Student: The target is a bacterial DinB-like domain-containing protein: MNAVDIILVNAKEIRRRSVKVWEAIPENKLHWKPDSEAMSALEMVRHVLESEYYYHLAIVNRGSLTEFHSPFENRPFRSVQDELAFADSYHQEFLNMIGGFSEEELTTIQIDRSDVGYVRSLGDMLMRIGYHESVHTGQLLQYLRSMDANRPRVWD

The starting antibody Fv, numbered sequentially along each chain, is: VH: QVQLVQSGAEVKKPGSSVKVSCKSSGGSLNNYAISWVRQAPGQGLDWMGGIIPKYGIKAYAQKFQGRVTISADIFSNTAYMELNSLTSEDTAVYFCARSDRYLFWEGLDVWGQGTTVTVSS VL: QSALTQPPAVSGTPGQRVTISCSGSDSNYDFSLVNWYQQFPGTAPKLLIYSNNKRPSVVPDRFSGSKSGTSASLAISGLQSEDEAEYYCAAWDSRSRGYVFGGGTQLTVL

Tutor: All structures and effects on binding here are computed predictions, with no experimental test behind them.

Student: The first step is heavy-chain Leu103Asn, in CDR-H3. What does it do?

Tutor: The leucine only grazes target Phe101. With asparagine, predicted binding is greatly reduced. The antibody adopts a different pose, with Asn103 brushing target Tyr53 and Tyr90. A nonpolar side chain here may help hold the loop in shape.

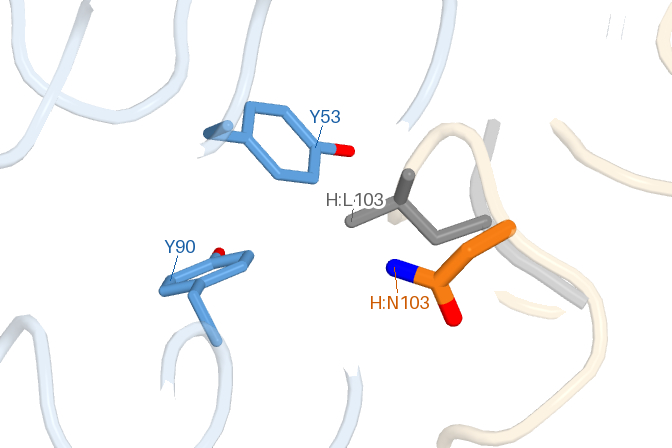
Heavy-chain Leu103Asn near target Tyr53 and Tyr90, with the binders overlaid, the old side chain gray, the new one orange and target residues blue. Here and below, any dashes link polar atoms that lie close in one sampled model; the text follows the consensus of the predictions, so the two can differ.

Student: What about heavy-chain Lys54Tyr, in CDR-H2?

Tutor: The lysine forms a salt bridge with target Glu93. The change comes out behind its parent, the best design so far, in the prediction. Tyrosine lies against Glu93 and hydrogen-bonds to it, while heavy-chain Tyr102 loses its packing with target Val60. A neutral hydrogen bond probably cannot replace the charge pair.

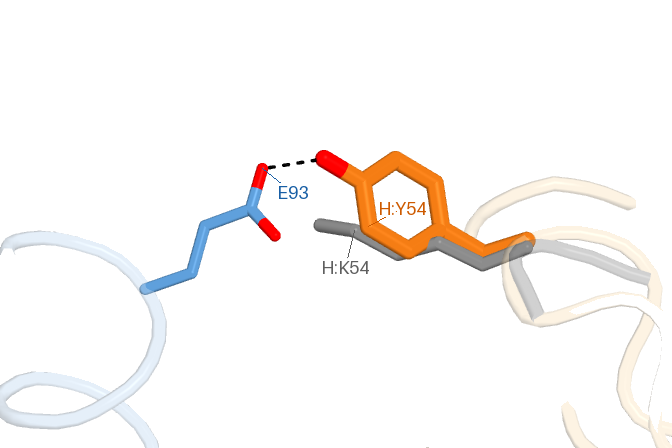
Heavy-chain Lys54Tyr beside target Glu93.

Student: And heavy-chain Trp105Gln, in CDR-H3?

Tutor: The tryptophan rests against target Arg62, Phe101 and Ile109 and hydrogen-bonds to Glu105. Glutamine is predicted to be very damaging. It keeps only the Arg62 contact, and two light-chain contacts also go: Leu33 with target Ile109, and Ser94 with target Arg62. The broad ring likely fills space that glutamine cannot.

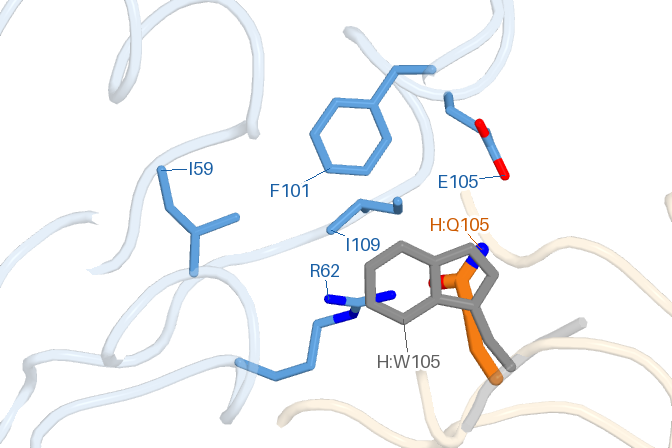
Heavy-chain Trp105Gln with target Ile59, Arg62, Phe101, Glu105 and Ile109.

Student: How does light-chain Leu33Lys, in CDR-L1, fare?

Tutor: The leucine sits against target Glu104 and Ile109. Lysine comes out far behind in the prediction, and the antibody has no reliable placement. Despite the nearby glutamate, putting a charge against nonpolar Ile109 may be costly.

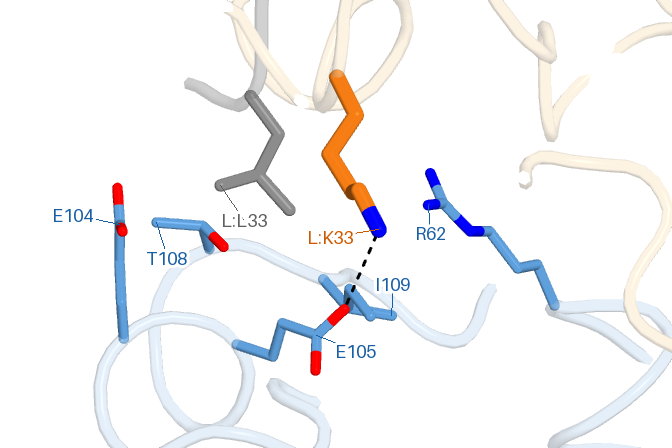
Light-chain Leu33Lys with target Arg62, Glu104, Glu105, Thr108 and Ile109.

Student: What happens with light-chain Asn52Tyr, in CDR-L2?

Tutor: The asparagine hydrogen-bonds to target Glu104. Predicted binding is sharply reduced, and the modelled complex is too uncertain to give new contacts. Perhaps the bulky ring does not fit where the small amide meets the glutamate.

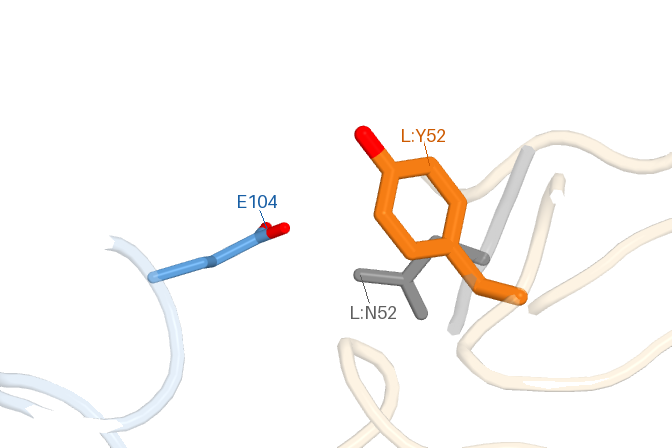
Light-chain Asn52Tyr beside target Glu104.

Student: And light-chain Ser32Tyr, in CDR-L1?

Tutor: The serine lies against target Thr108. This change is predicted to be damaging. Tyrosine touches the same threonine and finds no new partner for its extra bulk, though the contacts do not explain why it does worse.

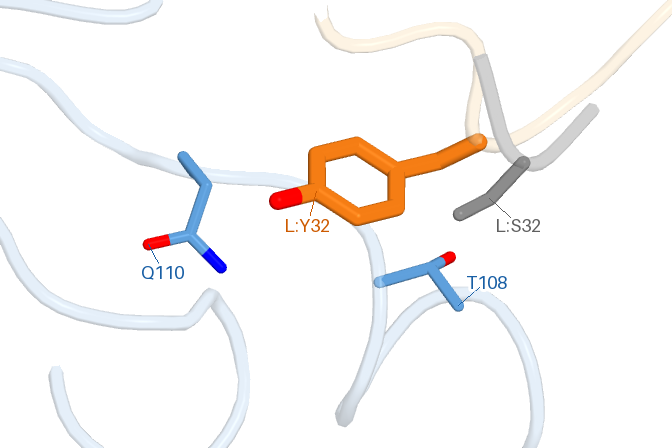
Light-chain Ser32Tyr with target Thr108 and Gln110.

Student: What does heavy-chain Tyr102Trp do in CDR-H3?

Tutor: The tyrosine leans on target Val60. Tryptophan comes out behind in the prediction. It only skims the valine, which suggests that the larger ring cannot settle as closely.

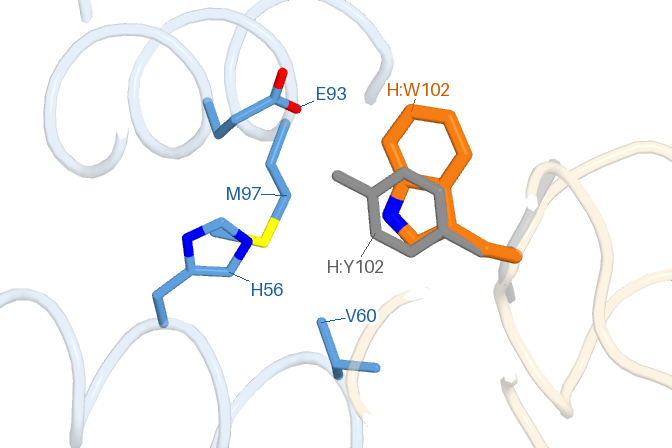
Heavy-chain Tyr102Trp with target His56, Val60, Glu93 and Met97.

Student: How about heavy-chain Tyr55His, in CDR-H2?

Tutor: This tyrosine hydrogen-bonds to target His56 and covers Leu57 and Val60 on the same helix. Histidine is predicted to be severely damaging, leaving no dependable pose. Its smaller, more polar ring is probably a poor match for that hydrophobic patch.

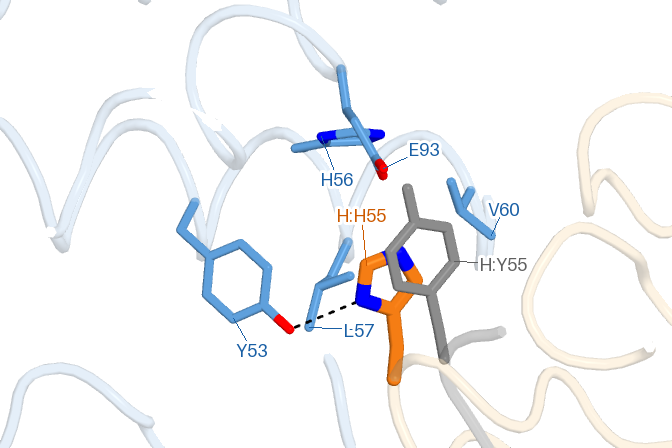
Heavy-chain Tyr55His with target Tyr53, His56, Leu57, Val60 and Glu93.

Student: What comes of heavy-chain Asp100Ser, in CDR-H3?

Tutor: The aspartate has no consistent contact with the target. Predicted binding is improved, and this design becomes the parent. Serine has no consistent contact either, so any explanation is indirect. Removing a negative charge may ease the approach to an acidic surface, or let the loop settle differently.

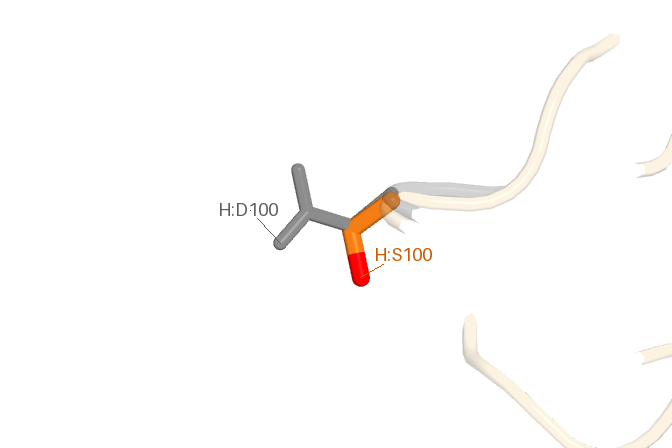
Heavy-chain Asp100Ser, with no target residue near enough to draw.

Student: What does heavy-chain Tyr102Trp do on this parent?

Tutor: Here the tyrosine hydrogen-bonds to target His56 as well as touching Val60. The change comes out far behind in the prediction. Tryptophan meets target Val60 and Met97 but lacks the His56 bond, and heavy-chain Tyr55 loses a hydrogen bond to target Glu93 while gaining packing with His56. Extra packing apparently does not repay the lost polar contacts.

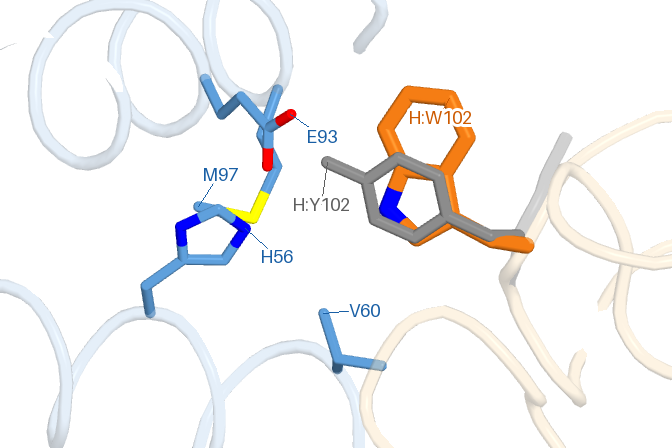
Heavy-chain Tyr102Trp among target His56, Val60, Glu93 and Met97.

Student: And heavy-chain Trp105Arg?

Tutor: The tryptophan still contacts target Arg62, Phe101, Ile109 and Glu105. With arginine, predicted binding is greatly reduced, and no trustworthy pose emerges. A positive charge beside target Arg62 may be unwelcome, but the likelier cause, shared with glutamine, is loss of the large aromatic surface.

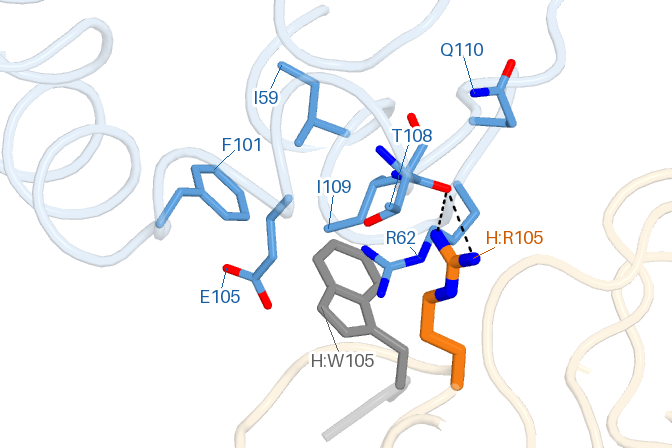
Heavy-chain Trp105Arg with target residues including Arg62, Phe101, Glu105 and Ile109.

Student: Where does light-chain Leu33Ser lead?

Tutor: In this parent the leucine touches target Glu104, Glu105 and Ile109. Serine is predicted to be damaging, and it scarcely reaches Glu105. Its neighbours gain contacts, including a salt bridge from light-chain Asp30 to target Arg62, but heavy-chain Tyr55 and Ile57 lose some of theirs. Together with the lysine result, this suggests a need for nonpolar bulk.

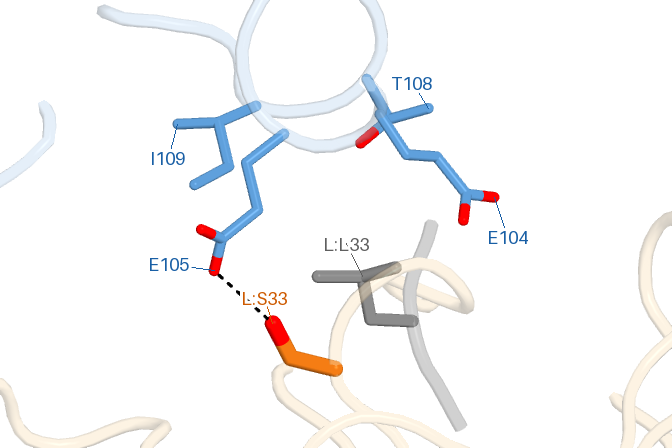
Light-chain Leu33Ser with target Glu104, Glu105, Thr108 and Ile109.

Student: What about heavy-chain Arg101Asn, in CDR-H3?

Tutor: The arginine hydrogen-bonds to the backbone of target Gly100 and forms a salt bridge with Glu105. This step comes out far behind in the prediction. Asparagine holds no lasting contact, and heavy-chain Tyr55 and Ile57 lose links to target His56 and Asn61, respectively. Both reach and positive charge probably matter.

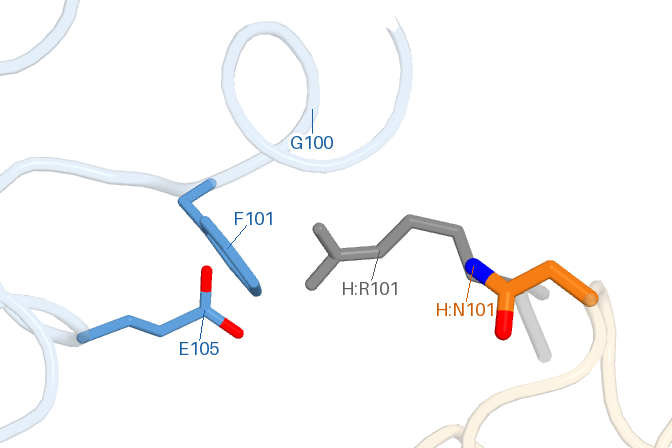
Heavy-chain Arg101Asn with target Gly100, Phe101 and Glu105.

Student: How does light-chain Ser32Asp fare?

Tutor: The serine still touches only target Thr108. Aspartate comes out ahead in the prediction and joins heavy-chain Ser100 in the parent. It keeps that contact, reaches target Ile109 and forms a salt bridge with Arg62. Light-chain Leu33 gains contact with target Thr108, although heavy-chain Tyr55 loses its bond to target Glu93. The new charge pair, which neither serine nor tyrosine offers, is the likely benefit.

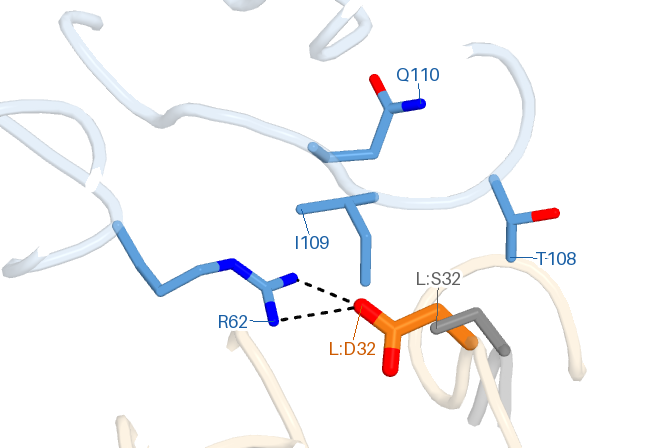
Light-chain Ser32Asp with target Arg62, Thr108, Ile109 and Gln110.

Student: And heavy-chain Tyr55Leu?

Tutor: The tyrosine now rests on target Tyr53, Leu57 and Val60, without a hydrogen bond. Leucine is predicted to be tolerated, about level with the parent, which keeps its tyrosine. It covers target His56, Leu57 and Val60. Set beside the histidine result on an earlier parent, this suggests that hydrophobic coverage matters more than an aromatic ring.

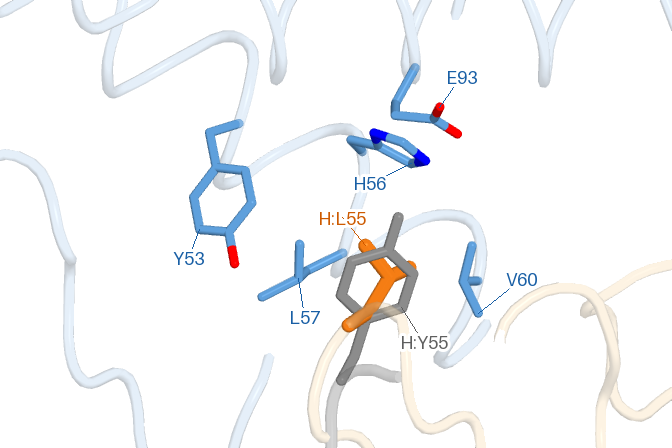
Heavy-chain Tyr55Leu with target Tyr53, His56, Leu57, Val60 and Glu93.

Student: What happens with heavy-chain Ile57Thr, in CDR-H2?

Tutor: The isoleucine lies across target Leu57, Val60 and Asn61. Predicted binding is strongly reduced. Threonine only brushes the latter two, and heavy-chain Tyr102 loses its bond to target His56. Gains elsewhere, including a salt bridge from light-chain Lys54 to target Glu104, do not compensate. Threonine seems too small and polar to cover this helix face.

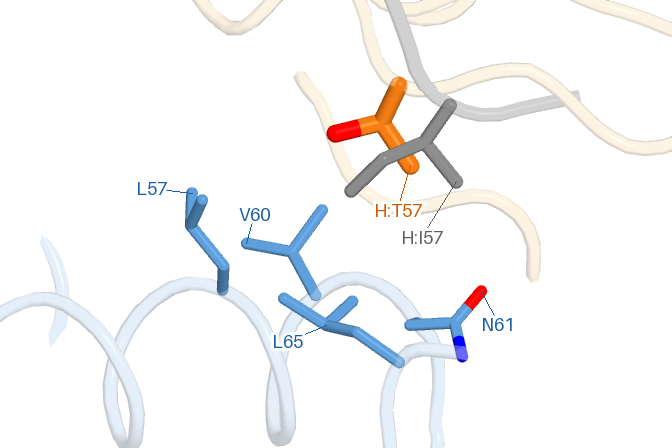
Heavy-chain Ile57Thr with target Leu57, Val60, Asn61 and Leu65.

Student: What does light-chain Asp32Ala do?

Tutor: The aspartate pairs with target Arg62 and touches Thr108 and Ile109. Alanine comes out behind in the prediction. It retains only the Thr108 contact, and light-chain Leu33 loses its own contact with that threonine. This supports a role for the salt bridge, though packing is lost along with the charge.

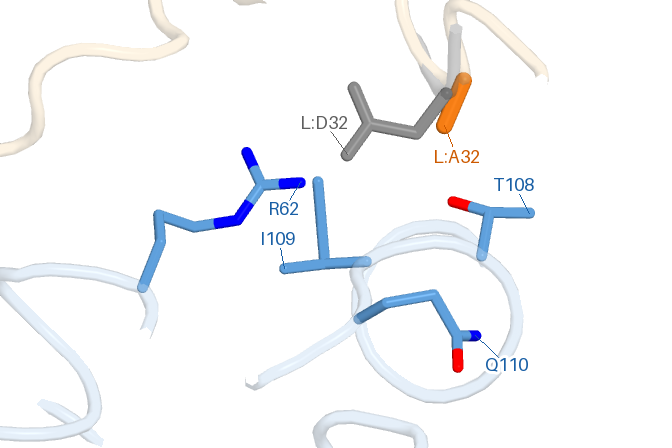
Light-chain Asp32Ala with target Arg62, Thr108, Ile109 and Gln110.

Student: Which design is best overall?

Tutor: The one carrying heavy-chain Asp100Ser and light-chain Ser32Asp. Its predicted binding is greatly improved over the start, and its interface is modelled with confidence. Its sequence is: VH: QVQLVQSGAEVKKPGSSVKVSCKSSGGSLNNYAISWVRQAPGQGLDWMGGIIPKYGIKAYAQKFQGRVTISADIFSNTAYMELNSLTSEDTAVYFCARSSRYLFWEGLDVWGQGTTVTVSS VL: QSALTQPPAVSGTPGQRVTISCSGSDSNYDFDLVNWYQQFPGTAPKLLIYSNNKRPSVVPDRFSGSKSGTSASLAISGLQSEDEAEYYCAAWDSRSRGYVFGGGTQLTVL

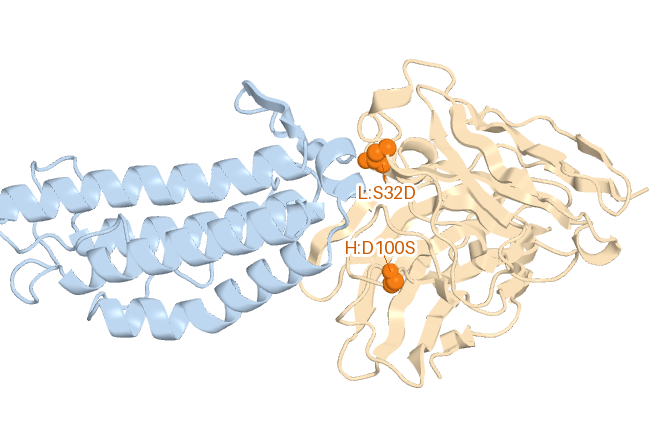
The whole final complex, with the target pale blue, the binder pale orange and side chains that differ from the start as orange spheres.

Student: So what does this target want from a binder?

Tutor: The predictions favor hydrophobic coverage of two patches. Around target Leu57 and Val60, that means heavy-chain Ile57, Tyr102, and either tyrosine or leucine at 55. Around target Phe101 and Ile109, it means heavy-chain Trp105 and light-chain Leu33. Heavy-chain Leu103 also appears worth keeping, despite its slight initial contact.

Around these patches, they favor matched polar partners: heavy-chain Lys54 for target Glu93, heavy-chain Arg101 for target Glu105, light-chain Asn52 for target Glu104, and light-chain Asp32 for target Arg62. Serine is preferred to aspartate at heavy-chain 100, even without direct contact.

They disfavor making the hydrophobic contacts polar or charged, giving up the salt bridges, and placing larger rings at heavy-chain 102 or light-chain 32 and 52.